The nanobody in this run covers a patch of a CRISPR-associated protein from Campylobacterales made up of β-strands, the end of a helix and nearby loops, including the N-terminus. No binder here has been made or assayed, so structures and binding effects alike are predictions.

Target: MPKTLFILLNHALTDAQKSEAKKRFGIENFVNITNEKWSNIPPELENISEFLSEFALSLKSNAKKGDYLLIQGDFGATYALVRFALNLGITPIYATTKRISLEAIENGIKVIKKSFIHERFREFREFD

Starting nanobody: EVQLVESGGGLVQAGGSLRLSCVASGIDINIYLIAWYRQPPGNERDWVATILAGNKNYADSVKGRFTVSRDNAKNTLYLQMNSLEPEDTATYYCWDRRDEIWGQGTLVTVSS

Numbering is sequential along each chain, not by an antibody scheme. All mutations are in the nanobody, and each round modifies and is compared with the template, the best design so far.

## Round 1: N30S/E100D

N30 in CDR1 has no lasting contact with the target, while E100 in CDR3 rests on target M1 and forms a salt bridge with K64. Predicted binding is improved, and both mutations enter the template. S30 also stays clear of the target, and the shorter D100 keeps M1 but gives up the salt bridge. The contacts do not explain the gain, and neither mutation can be credited alone.

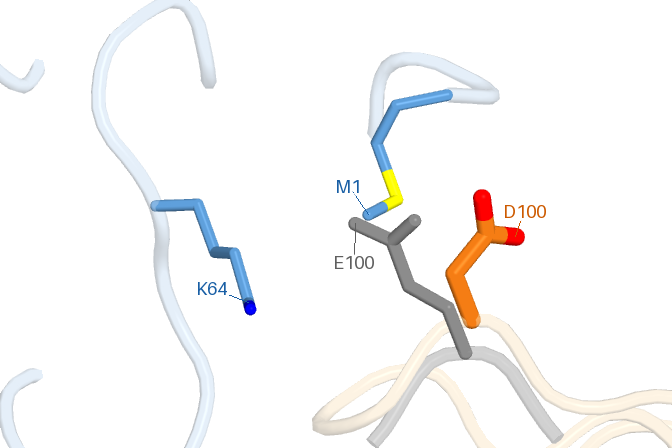
E100D near target M1 and K64, with the old side chain in gray, the new one in orange and target residues in blue. Each close-up shows one of several predicted models, with close polar atoms joined by dashes; the text goes by what most predictions agree on, which may be fewer bonds.

## Round 2: Y32R

In CDR1, Y32 lies against target S61, at the helix end. With arginine the design ranks far worse, and no reliable binding mode emerges. A flexible, charged chain may be a poor substitute for a flat ring here.

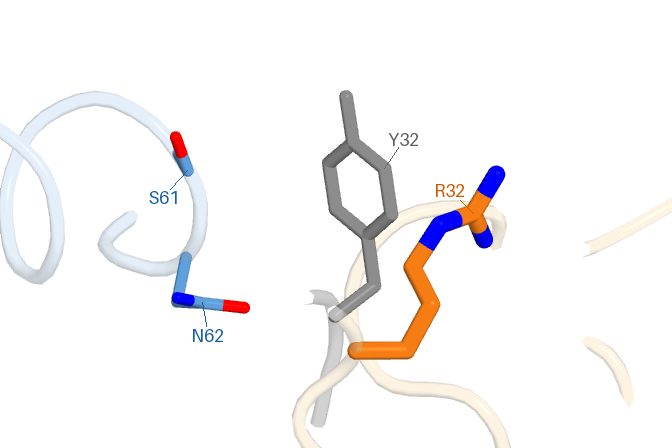
Y32R with target S61 and N62.

## Round 3: W95E

W95 in CDR3 covers target M1 and P2. Predicted binding is essentially unchanged, and the tryptophan stays. E95 makes no persistent contact, which suggests that the ring's packing against the N-terminus contributes little.

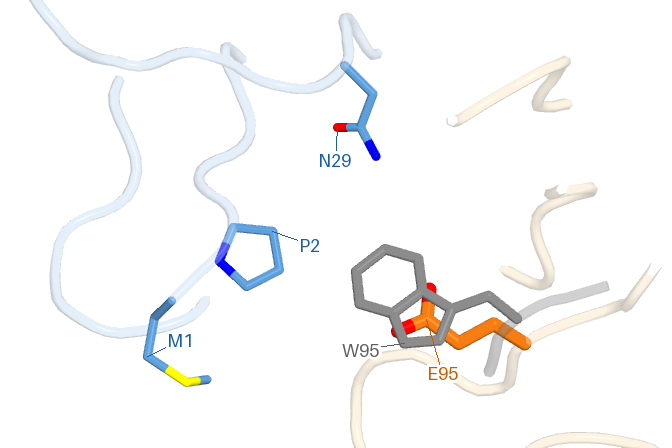
W95E with target M1, P2 and N29.

## Round 4: Y32F

This mutation removes the hydroxyl from the ring that meets target S61. The predicted effect is neutral, so the template keeps Y32. Phenylalanine makes the same contact, implying that the hydroxyl is dispensable.

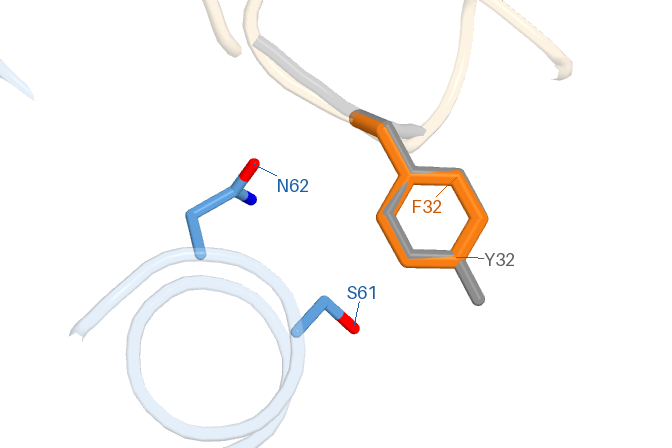
Y32F beside target S61 and N62.

## Round 5: R97S

R97 in CDR3 hydrogen-bonds to target T4 and the N62 backbone, lies along K64 and pairs with D67. Serine brings a large predicted gain and is carried forward. S97 only hydrogen-bonds to target K64, but elsewhere binder L33 reaches target N62, T50 meets target N29, and framework R45 forms a salt bridge with target E28. Arginine's bulky head may have kept the rest of the interface from settling.

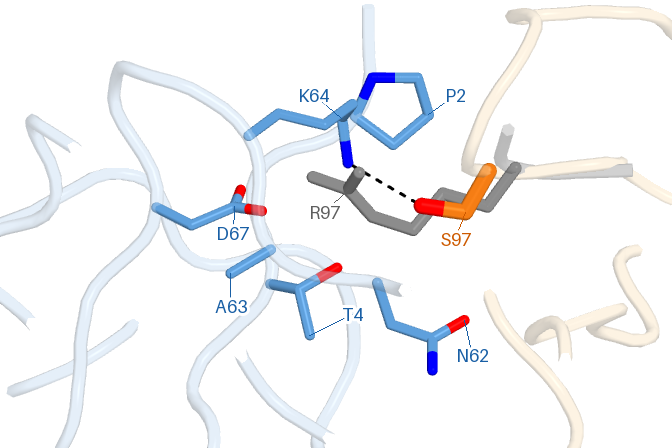
R97S among target T4, N62, K64 and D67.

## Round 6: Y32I

A β-branched side chain replaces the ring on target S61. The variant comes out behind in the prediction. I32 merely grazes target N62, and binder I31 and T50 lose hydrogen bonds to the target. Since phenylalanine is tolerated, ring shape probably matters more than hydrophobicity alone.

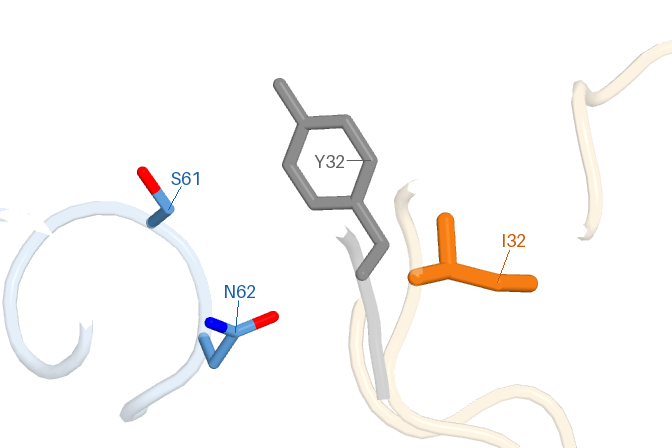
Y32I near target S61 and N62.

## Round 7: S97E

S97, which hydrogen-bonds to target K64, becomes acidic. Predicted binding is sharply reduced. E97 finds a hydrogen bond to target T4 but brings its carboxylate close to D67, and repulsion is the likely cost.

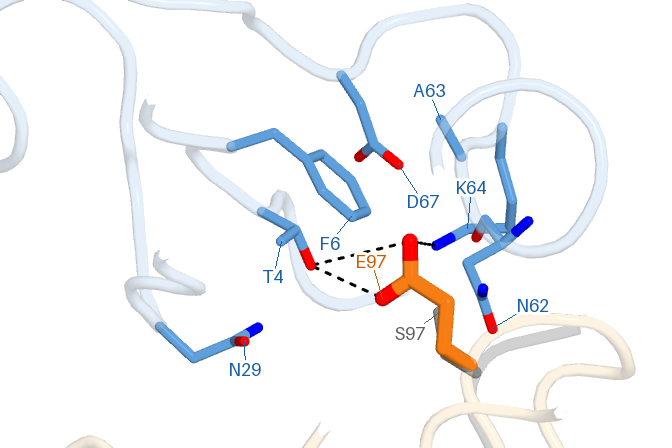
S97E with target T4, K64 and D67.

## Round 8: N55L

N55 in CDR2 sits against target N32 and hydrogen-bonds to the backbone of N32 and T34. The predicted effect is strongly negative. Leucine touches target N32 and I33 but has no amide to offer, probably leaving those backbone groups without partners.

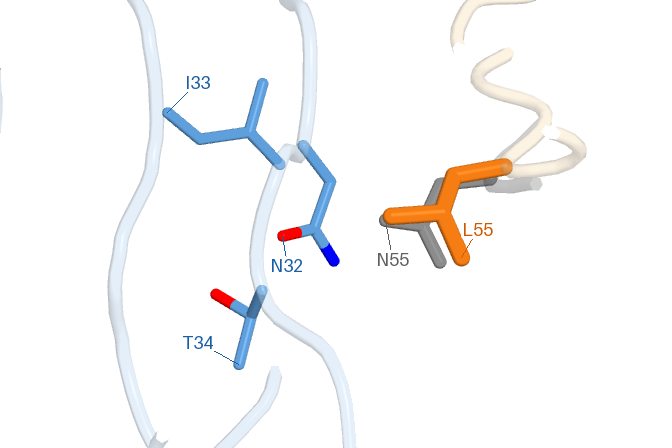
N55L against target N32, I33 and T34.

## Round 9: T50H

T50 in CDR2 contacts target N29 and V31 and hydrogen-bonds to the F30 backbone. Histidine causes a large predicted loss, and the complex can no longer be modelled with confidence. The ring is probably too big for a position so close to the strand.

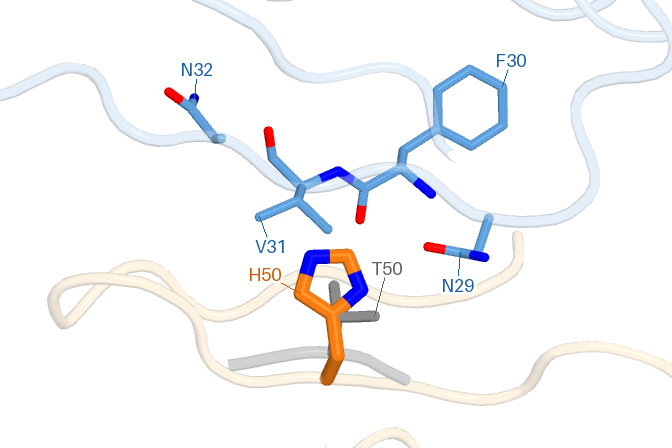
T50H, overlaid on the template's pose, with target N29, F30 and V31.

## Round 10: N57S/D100E

N57 in CDR2 leans on target F30 and hydrogen-bonds to the N32 backbone, while D100 touches target M1. The pair ranks far worse. E100 regains the salt bridge to target K64, but S57 only brushes the strand. Losing the asparagine's grip is a plausible cause, though the two mutations are not separated.

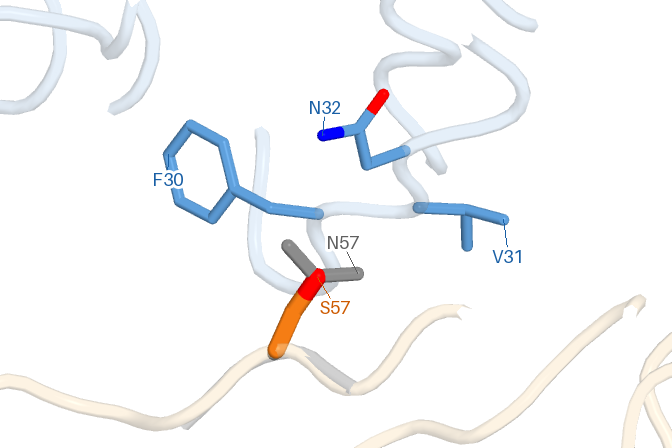
N57S beside target F30, V31 and N32.

## Round 11: Y32E/S97D

Acids replace both the ring on target S61 and the serine bonded to target K64. Predicted binding drops steeply, with no dependable pose. Either could be responsible: one removes the ring, and the other may repel target D67, as glutamate seems to.

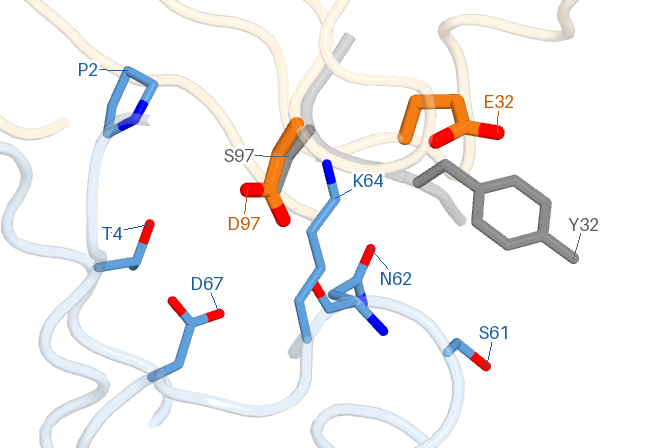
Y32E and S97D with target S61, K64 and D67.

## Round 12: Y32W/T50N

Y32 contacts target S61, and T50 lies on the target strand from N29 to V31. This variant falls far behind in the prediction. W32 still meets S61, and N50 hydrogen-bonds to target N29 and the F30 backbone, but the V31 contact goes, as does the bond from binder I31 to target N62. Either larger side chain could be shifting the fit.

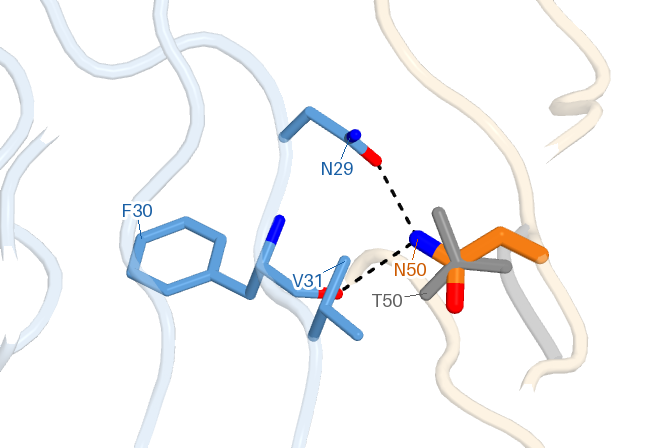
T50N with target N29, F30 and V31.

## Round 13: S97Q

A longer, neutral amide replaces the serine bonded to target K64. The result is a predicted loss. Q97 hydrogen-bonds to target T4, D67 and the N62 backbone, while binder T50 loses its hold on target N29 and F30. The new bonds apparently do not repay the cost of fitting the longer chain.

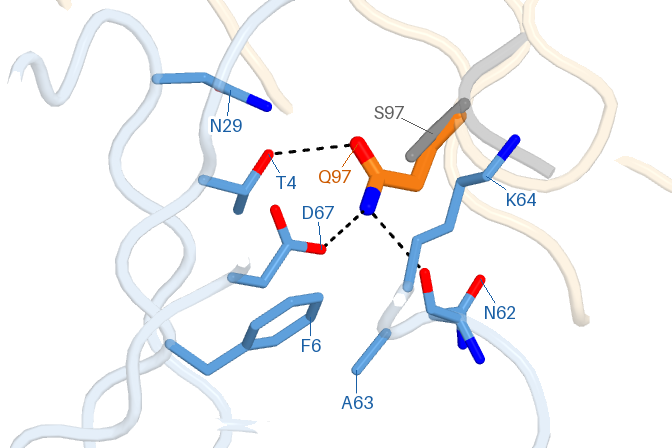
S97Q among target T4, N62 and D67.

## Round 14: I31L

I31 in CDR1 hydrogen-bonds through its backbone to target N62. With leucine, predicted binding is reduced. L31 makes only a glancing contact with N62, and neighbouring Y32 leaves target S61, so isoleucine may help hold the loop in shape.

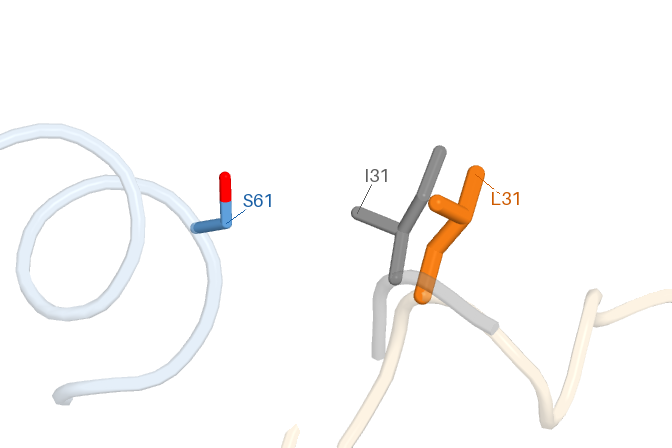
I31L near target S61.

## Round 15: Y32N/L52F

Y32 rests on target S61, and L52 in CDR2 on target V31 and N62. Together the mutations have a strongly negative predicted effect. Binder N32 hydrogen-bonds to the S61 backbone and F52 extends to target I33 and S58, but T50 loses contacts with the strand. The missing ring at 32, the added bulk at 52, or both may be at fault.

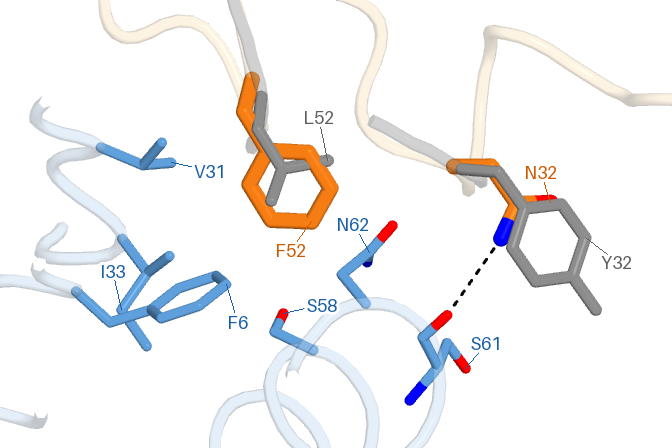
Y32N and L52F with target V31, I33, S58, S61 and N62.

## Round 16: S97K

The serine bonded to target K64 gives way to a long, basic side chain. The design comes out ahead in the prediction and becomes the template. K97 lies against target F6 and N62, hydrogen-bonds to T4 and forms a salt bridge with D67. Lysine seems to supply the complementary charge that glutamine lacks, with a smaller head than arginine.

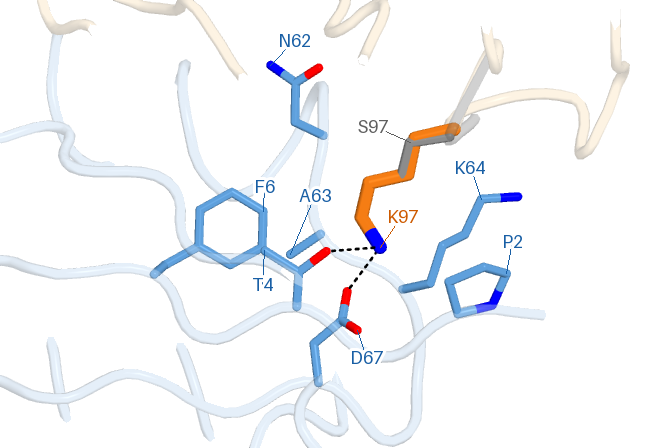
S97K among target T4, F6, N62 and D67.

## Round 17: L33E

L33 in CDR1 contacts target V31, and its backbone hydrogen-bonds to target N62. The glutamate variant ranks worse. The backbone bond survives but the V31 contact does not, presumably because a carboxylate is ill suited to a nonpolar neighbour.

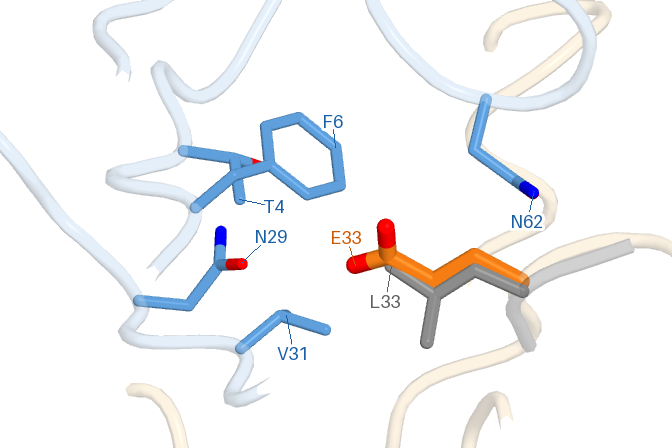
L33E with target V31 and N62.

## Round 18: T50F/N55V

T50 hydrogen-bonds to the backbone of target F30 and touches V31, while N55 bonds to the backbone of target N32 and T34. Predicted binding is greatly reduced, and the model finds no convincing pose. The pair combines two likely liabilities, a ring at 50 and a nonpolar residue at 55.

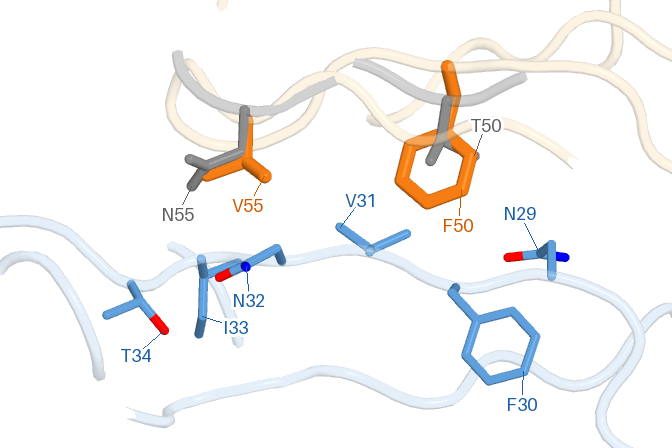
T50F and N55V, overlaid on the template's pose, along target N29 to T34.

## Round 19: T50V

Valine keeps the shape of T50, which touches target V31, but lacks the hydroxyl that bonds to the F30 backbone. The prediction shows little change, and threonine stays. V50 only skims both residues, suggesting that small size matters more here than the hydrogen bond.

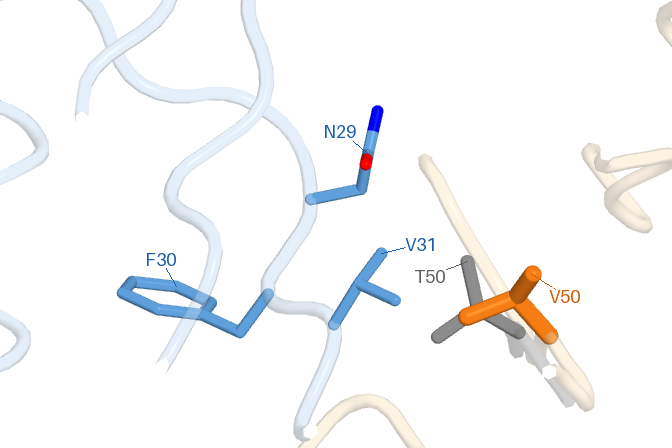
T50V beside target N29, F30 and V31.

## What the target wants

The best design comes from round 16 and carries N30S/R97K/E100D relative to the start. It is predicted to bind far better, with a confidently modelled interface.

Final nanobody: EVQLVESGGGLVQAGGSLRLSCVASGIDISIYLIAWYRQPPGNERDWVATILAGNKNYADSVKGRFTVSRDNAKNTLYLQMNSLEPEDTATYYCWDKRDDIWGQGTLVTVSS

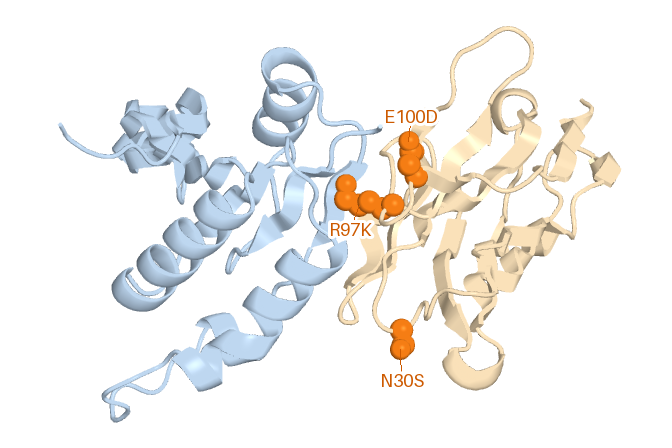
The final complex, with the target in pale blue, the binder in pale orange and side chains that differ from the start as orange spheres.

Along the target stretch from N29 to T34, the predictions favor a compact threonine or valine at binder position 50 and an asparagine at 55, and probably at 57, to hydrogen-bond with the backbone. At the helix end, target S61 and N62 are best matched by isoleucine at 31 and tyrosine or phenylalanine at 32, with leucine at 33 covering target V31.

Facing target T4, F6 and D67, binder position 97 does best with lysine, followed by serine, while arginine, glutamine and glutamate are less favored. The tryptophan at 95 appears replaceable, and a salt bridge from 100 to target K64 seems unnecessary.

The predictions argue against rings at 50, leucine at 55, arginine or isoleucine at 32, and acids at 33 or 97. They also caution against valuing a side chain by its own contacts, since new bonds at one position often come with losses elsewhere.